# Mutating a minibinder against elongation factor 1-beta

The binder covered a patch of beta sheet and the neighbouring C-terminal tail of elongation factor 1-beta from candidate division MSBL1. This surface mixed charged and aliphatic side chains and ended in two leucines. All structures and binding effects described here came from computation, and none is an experimental observation.

Target sequence, possibly one domain of the protein: MSEVAVTLQIMPDGTEIDLDKLEEKVKKAIEVESLKREPVAFGLESLRVITVIPDASGGTDKIEEKILAIDGVQNVKVTDVRRLL

Starting binder, 92 residues: MSLEELLEMIKELVDILKKEMGREEFSEEFEELFDEFIEKLKEFAKSPELFREVMRSFQIHMIAKGVDESPKLVKKFFEKLKELEREIEENN

Co-folded model of the target and the binder:
């Protein structure tokens, strides 16, 4: 089975967003292989998430839609896509 | 030998790859650590499934550190890993 690792940068709406809860929602919405916080401004951090999907998925649109549907998410960006061995 | 020890070796190997991925051949530093990693991995990973789990961790660390797969040296590295995978599968 061919799988693809997709890296997402998830921007919260603002500094008031509870990142612990946002991480929980992300983990429930998609399969998370790696997650870390990245500072982007004073008091604001983004989440960098690596997820794995089947190569036959036809792209990243579905996981982007799932993440955008989460309350507290301003934006999601795909920053890397790679096939896994 | 433990999985944690293998994961620490992966981090070190990825750091070296990141520094040296523009080269055409592996450094002596990389080759020595890689040979040691391979010997320990063979002792630890008795099944193809366990081997693939370790390799997935390797690739995730490469992605997290921004190590690109396009350089020739990184492609040579993956070729060596594929050969090892076949060897492990043949021994099961």
């Amino acid at each position: 089975m061919s799988e693809v690792a997709v890296t997402l940068q998830i921007m919260p709406d603002g500094t008031e967003i509870d990142l612990d809860k946002l991480e929980e929602k992300v983990k429930k919405a998609i399969e998370v292989e790696s997650l870390k916080r990245e500072p982007v401004a004073f008091g604001l951090e983004s989440l960098r998430v690596i997820t794995v999907i089947p190569d036959a998925s036809g792209g990243t649109d579905k996981i982007e839609e799932k993440i955008l549907a989460i309350d507290g998410v301003q934006n999601v960006k795909v920053t890397d896509v790679r096939r896994l061995l | 030998m433990s999985l944690e020890e293998l994961l620490e070796m992966i981090k070190e190997l990825v750091d070296i790859l990141k520094k040296e991925m523009g080269r055409e051949e592996f450094s002596e530093e990389f080759e020595e650590l890689f040979d040691e990693f391979i010997e320990k991995l063979k002792e630890f990973a008795k099944s193809p499934e366990l081997f693939r789990e370790v390799m997935r961790s390797f690739q995730i660390h490469m992605i997290a550190k921004g190590v690109d797969e396009s350089p020739k040296l990184v492609k040579k590295f993956f070729e060596k890993l594929k050969e090892l995978e076949r060897e492990i599968e043949e021994n099961n």

Binder helix 3 supplied most of the contacts. Its Arg56 formed salt bridges with target Glu3 and Glu33, while its Gln59 lay against target Leu84 and Leu85 and hydrogen-bonded to the latter's backbone. Binder Ile60 and Ile63 both rested on target Ile50. The following loop met target Arg82, and helix 4 leaned on target Leu85. Each variant was built from, and compared with, the best design so far, called the incumbent.

## p.Ile63Phe

With p.Ile63Phe applied, predicted binding was reduced. Binder Ile63 had fitted against target Ile50 and Arg82, whereas the variant could not be placed reliably. The aromatic ring may have been too bulky for that space.

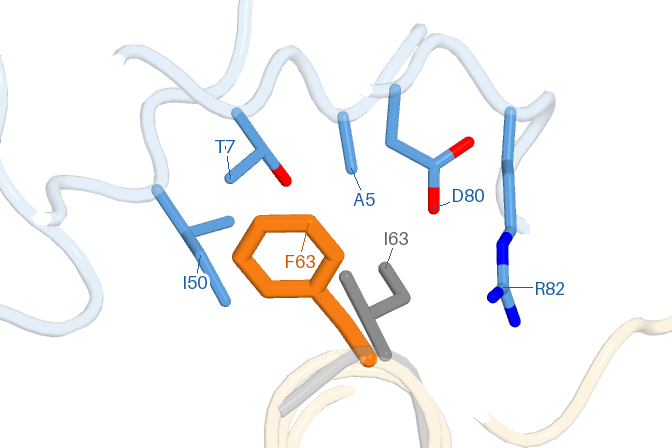
The p.Ile63Phe variant laid onto the earlier pose, with the old side chain gray, the new one orange and target residues, including Ile50 and Arg82, blue. Each close-up shows one of several predicted models, with close polar atoms joined by dashes; the description keeps to bonds found in a majority of the models.

## p.Arg56Trp and p.Gln59Leu

What p.Arg56Trp and p.Gln59Leu produced was weaker predicted binding. No dependable pose emerged, but these hydrophobic replacements could reproduce neither the salt bridges to target Glu3 and Glu33 nor the hydrogen bond to target Leu85. Their separate costs remained unknown.

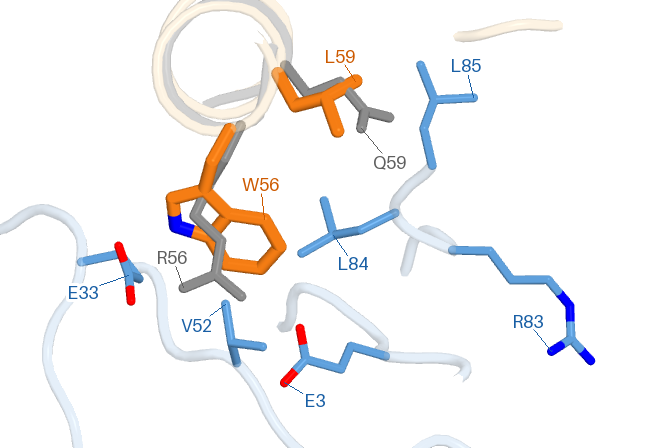
Mutations p.Arg56Trp and p.Gln59Leu on the earlier pose, with target Glu3, Glu33, Leu84 and Leu85.

## p.Ile60Tyr

The p.Ile60Tyr variant was predicted to bind far worse. Binder Ile60 had nestled against target Glu33 and Ile50. The new arrangement was uncertain, but tyrosine plausibly needed more room than existed between helix and sheet.

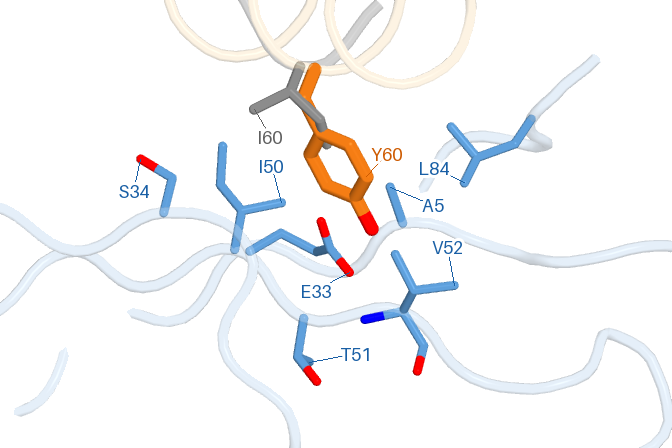
Mutation p.Ile60Tyr on the earlier pose, with target Glu33, Ile50 and Val52.

## p.Gln59Arg and p.Met62Ser

The binder bearing p.Gln59Arg and p.Met62Ser was expected to stick worse than the incumbent, and its placement was unclear. In binder helix 3, Met62 had made no lasting target contact, so disturbing the hold of Gln59 on the target's tail seemed the likelier cause.

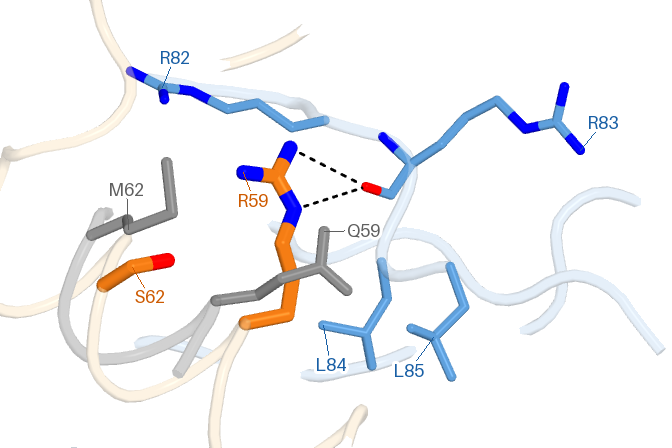
Mutations p.Gln59Arg and p.Met62Ser, with target Arg82 through Leu85.

## p.Gln59Val and p.Asp68Ser

With p.Gln59Val and p.Asp68Ser applied, modelled binding fell, leaving no trustworthy pose. Valine's side chain could not replace glutamine's hydrogen bond to target Leu85. That perhaps mattered more than changing binder loop residue Asp68, which had only grazed target Arg82.

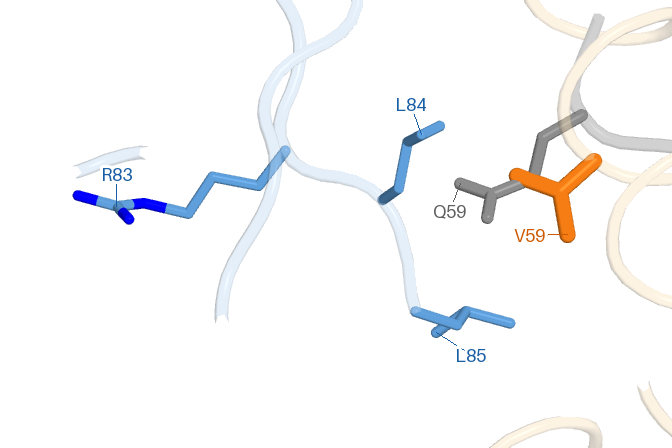
Mutation p.Gln59Val on the earlier pose, with target Arg83, Leu84 and Leu85.

## p.Leu7Glu and p.Gln59Lys

Together, p.Leu7Glu and p.Gln59Lys produced weaker predicted binding, with the geometry unresolved. Lysine may have suited the target's tail less well than glutamine. Binder Leu7 had no regular target contact, although a charge there could have unsettled helix 1.

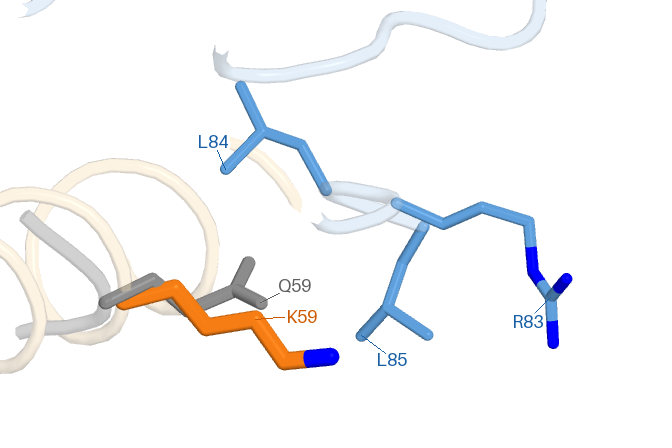
Mutation p.Gln59Lys, with target Arg83, Leu84 and Leu85.

## p.Arg56Glu, p.Ile60Leu and p.Lys82Ala

The variant combining p.Arg56Glu, p.Ile60Leu and p.Lys82Ala was predicted to bind far worse. An acid replaced the partner of target Glu3 and Glu33, suggesting repulsion, though no reliable pose confirmed this. The other mutations altered side chains that had touched target Ile50 and Leu85, respectively, and may have contributed.

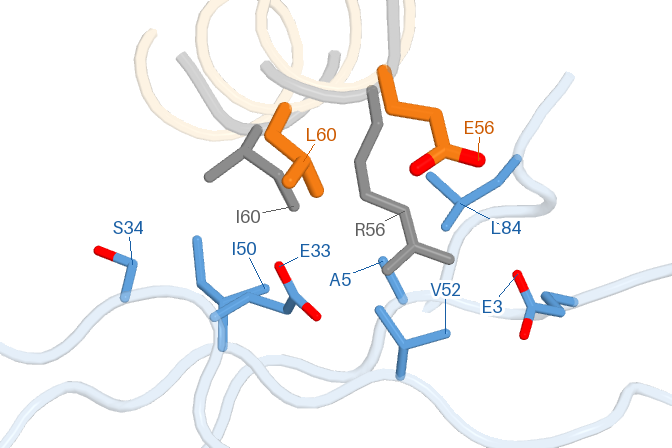
Mutations p.Arg56Glu and p.Ile60Leu on the earlier pose, with target Glu3, Glu33 and Ile50.

## p.Ile60Leu and p.Phe78Pro

The binder bearing p.Ile60Leu and p.Phe78Pro was expected to stick worse than the incumbent and could not be positioned confidently. Leucine branches differently from the isoleucine that had met target Ile50. Proline, lacking a backbone amide hydrogen, may have distorted helix 4 where binder Phe78 had met target Leu85.

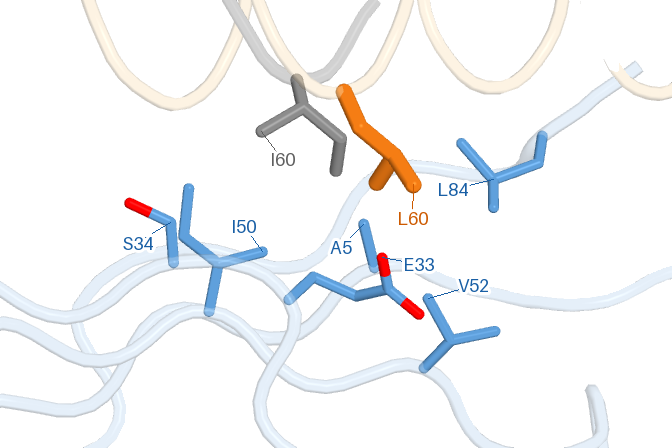
Mutation p.Ile60Leu, with target Glu33, Ile50 and Val52.

## p.Ile63Lys and p.Phe78His

With p.Ile63Lys and p.Phe78His applied, predicted binding dropped sharply. The original side chains had given target Ile50 and Leu85 hydrophobic partners. The new contacts were uncertain, but burying more polar groups there, especially a charged lysine, would probably have been costly.

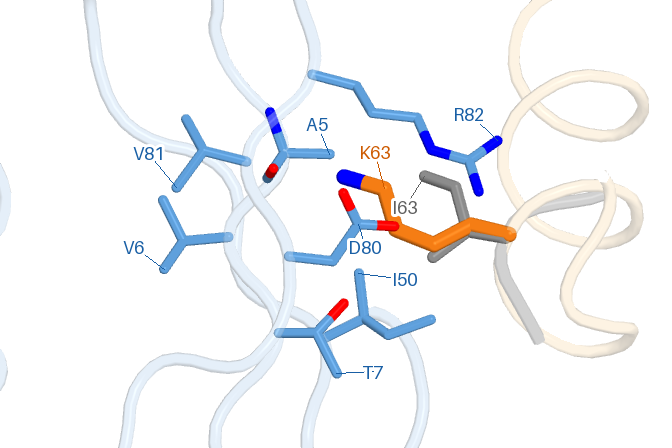
Mutation p.Ile63Lys on the earlier pose, with target Ile50, Asp80 and Arg82.

## p.Met62Glu and p.Glu69Met

What p.Met62Glu and p.Glu69Met produced was weaker computed binding, without a dependable pose. Binder Met62 had lacked a steady partner, while loop residue Glu69 had lain against target Arg82, so losing an acid beside that arginine may have hurt. The starting design remained the incumbent.

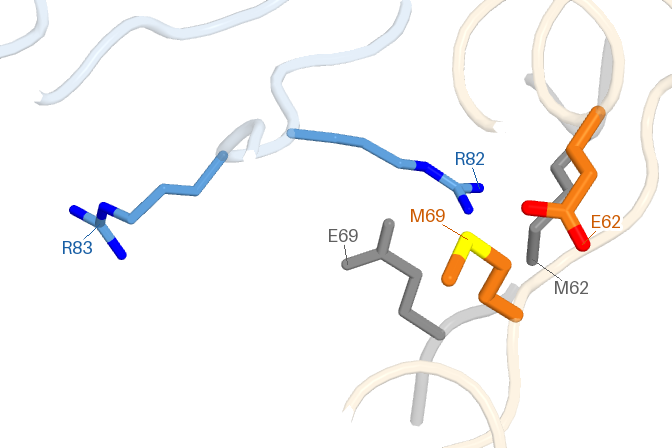
Mutations p.Met62Glu and p.Glu69Met, with target Arg82 and Arg83.

## p.Ala64Glu and p.Glu69Asp

The p.Ala64Glu and p.Glu69Asp variant was predicted to bind better and became the incumbent. In binder helix 3, Ala64 had scarcely reached target Lys36 and Ile50, whereas the longer glutamate hydrogen-bonded to target Ser34 and formed a salt bridge with target Lys36. Binder Asp69 stayed against target Arg82, and binder Met55 gained contact with target Leu85. The new polar bonds offered a likely explanation, although neither mutation was tested alone.

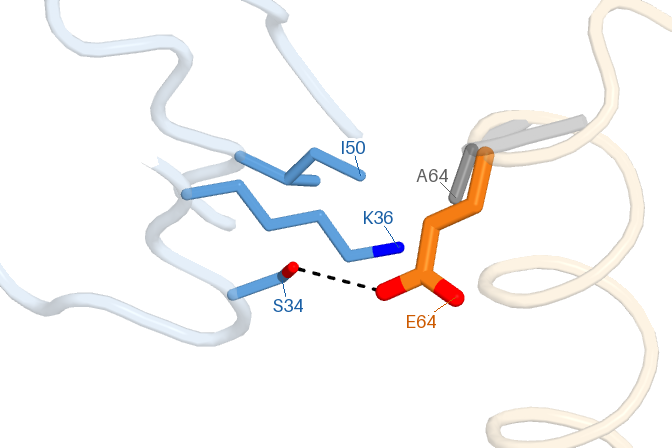
Mutation p.Ala64Glu, with target Ser34, Lys36 and Ile50.

## p.Arg56Asn and p.Leu81Ile

The binder bearing p.Arg56Asn and p.Leu81Ile was expected to stick about as well as the incumbent, and neither mutation was kept. Binder position 56 exchanged its salt bridges and its packing against target Glu33 and Val52 for contact with target Leu84. In helix 4, Ile81 met target Leu85 more fully than leucine had. Either this packing compensated, or the salt bridges were worth less than they appeared.

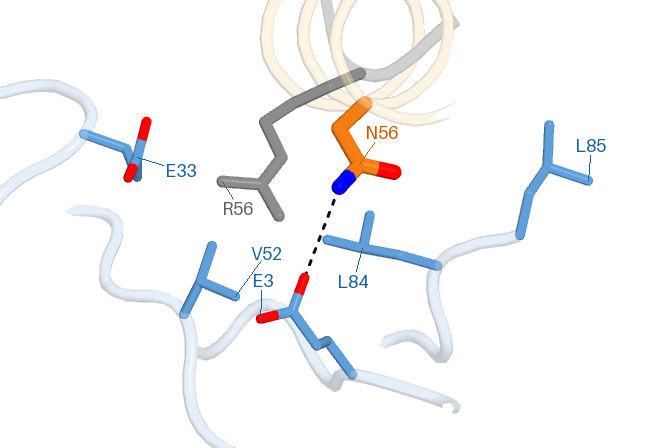
Mutation p.Arg56Asn, with target Glu3, Glu33, Val52 and Leu84.

## p.Glu85Lys

With p.Glu85Lys applied, predicted binding was enhanced, and the mutation was carried forward. The glutamate in binder helix 4 had made no steady target contact, while lysine brushed target Leu85. So light a touch explained little, but the charge reversal may have suited the carboxylate ending the modelled target chain.

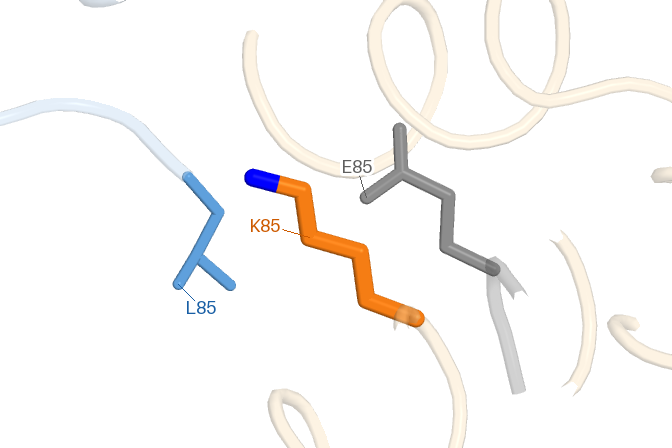
Mutation p.Glu85Lys, with target Leu85.

## p.Pro48Val and p.Phe78Leu

Together, p.Pro48Val and p.Phe78Leu produced tighter predicted binding, and both were kept. Binder position 48, in helix 3, still lacked a steady partner, and position 78 only skimmed target Leu85 before and after. Elsewhere, binder Lys85 settled against target Leu85, while binder Ile60 lost contact with target Glu33. Contacts at the mutated positions did not explain the gain.

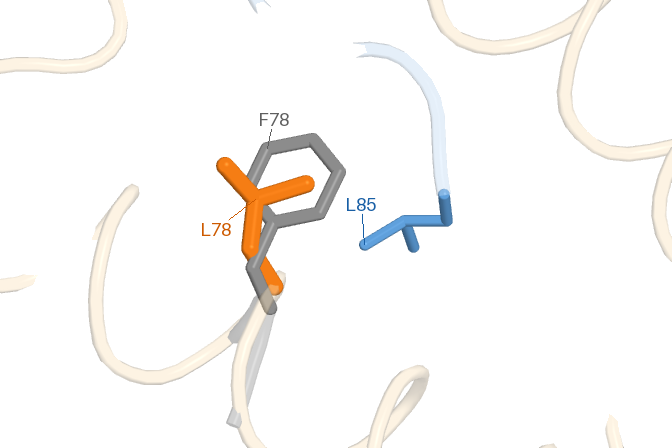
Mutation p.Phe78Leu, with target Leu85.

## p.Phe34Leu, p.Phe77Met and p.Lys82Glu

The variant combining p.Phe34Leu, p.Phe77Met and p.Lys82Glu was predicted to bind better and became the incumbent. Binder positions 34 and 77, in helices 2 and 4, made no lasting target contact either way, and binder Glu82 touched target Leu85 less than lysine had. These contacts left the improvement unexplained.

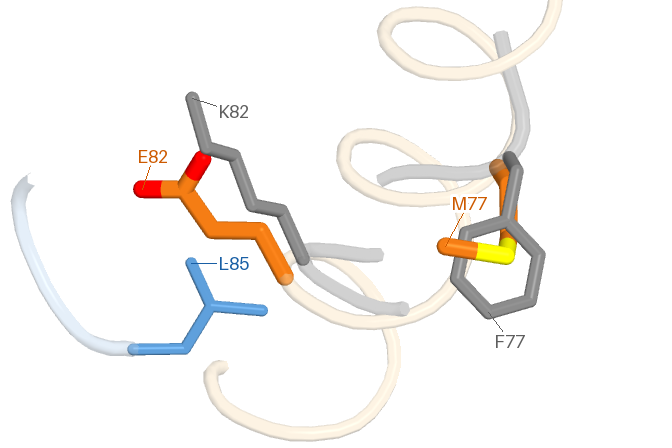
Mutations p.Lys82Glu and p.Phe77Met, with target Leu85.

## p.Met1Pro

The binder bearing p.Met1Pro was expected to stick about as well as the incumbent, which stayed in place. Neither residue at the binder's N-terminus engaged the target consistently.

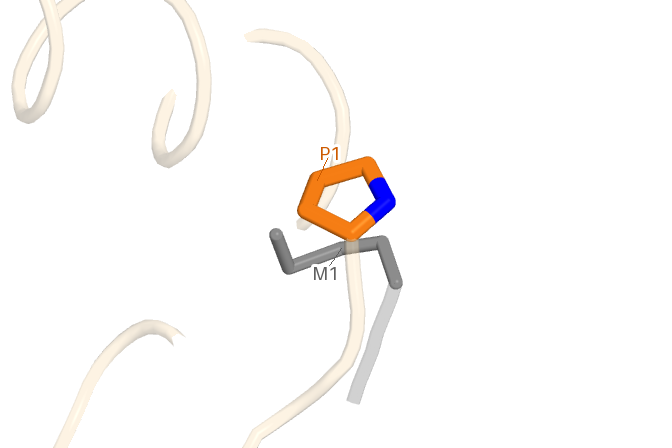
Mutation p.Met1Pro, with no target residue near enough to draw.

## p.Arg52Tyr, p.Met55Phe and p.Gln59Ser

With p.Arg52Tyr, p.Met55Phe and p.Gln59Ser applied to helix 3, predicted binding was greatly reduced. Binder position 52 remained peripheral, and Phe55 reached target Leu84 as well as Leu85. However, binder Gln59 had hydrogen-bonded to the backbone of target Arg83 and Leu85, whereas the shorter serine merely grazed target Leu84. Binder Lys85 also lost its packing against the tail. These losses probably outweighed the added aromatic contact.

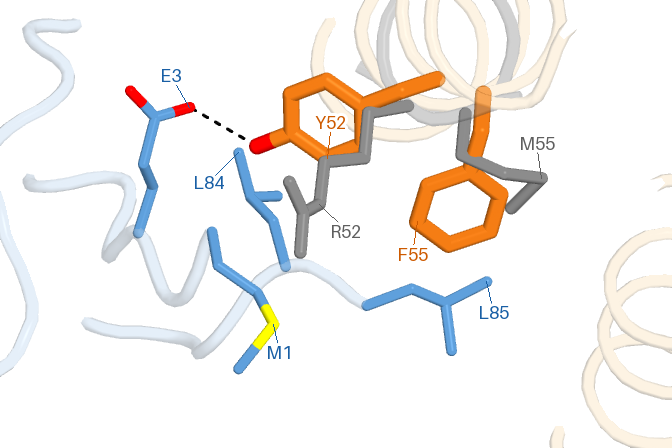
Mutations p.Arg52Tyr and p.Met55Phe, with target Met1, Glu3, Leu84 and Leu85.

## p.Val67Gln, p.Asp69Leu and p.Leu81Met

What p.Val67Gln, p.Asp69Leu and p.Leu81Met produced was much weaker predicted binding. The binder loop lost both the backbone hydrogen bond from position 67 and the light contact from position 69 to target Arg82. Binder Met81 no longer touched target Leu85 steadily, and binder Lys85 lost its packing there. Binder Ile60 regained target Glu33, and binder Asp68 no longer sat near the like-charged target Asp80, but apparently neither change compensated.

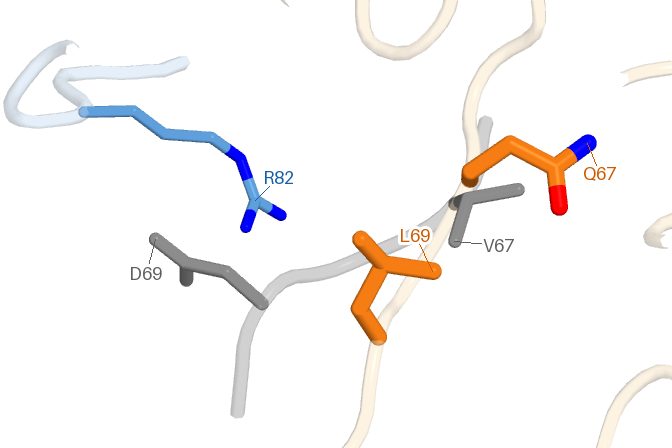
Mutations p.Val67Gln and p.Asp69Leu, with target Arg82.

## p.Gln59Lys and p.Asp69Leu

The p.Gln59Lys and p.Asp69Leu variant was predicted to bind far worse, with no reliable placement. Glutamine's amide can both donate and accept hydrogen bonds, while lysine's charged amine only donates, which may have spoiled the pairing with the backbone of target Arg83 and Leu85. Leucine also removed an acid near target Arg82.

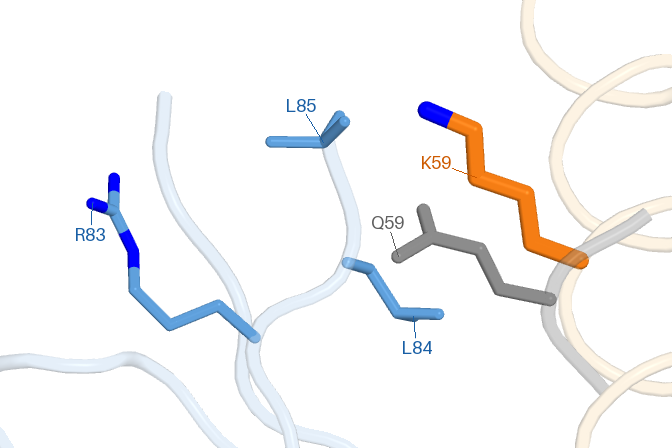
Mutation p.Gln59Lys, with target Arg83, Leu84 and Leu85.

## The resulting design

The best design carried p.Phe34Leu, p.Pro48Val, p.Ala64Glu, p.Glu69Asp, p.Phe77Met, p.Phe78Leu, p.Lys82Glu and p.Glu85Lys. It was predicted to bind far better than the start, with a confidently modelled interface.

Final binder: MSLEELLEMIKELVDILKKEMGREEFSEEFEELLDEFIEKLKEFAKSVELFREVMRSFQIHMIEKGVDDSPKLVKKMLEKLEELKREIEENN

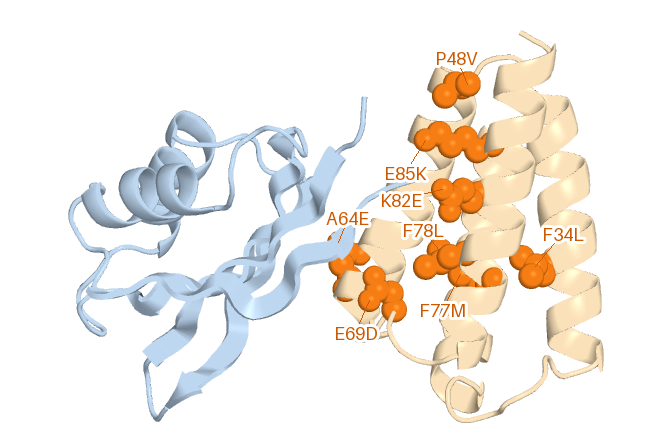
The final complex, with the target pale blue, the binder pale orange and side chains that differ from the start as orange spheres.

## What this target wanted from a binder

The predictions favored an interface carried by binder helix 3, with compact hydrophobic Ile60 and Ile63 over target Ile50 and the Gln59 amide bonded to the backbone of the target's tail. Every variant replacing that glutamine fared worse, although each carried other mutations too. Binder Arg56 complemented target Glu3 and Glu33, but asparagine was tolerated alongside p.Leu81Ile.

Around this centre, the favored design placed binder Glu64 in a hydrogen bond with target Ser34, though its salt bridge to target Lys36 did not persist. The long side chains of binder Met55 and Lys85 lay against target Leu85, and the binder loop offered target Arg82 the backbone of Val67 and a nearby acid at position 69.

Allowing for mutations tested together, the predictions argued against aromatic rings at binder positions 60 and 63, lysine at 63, an acid at 56, proline at 78 and hydrophobic replacements at 69.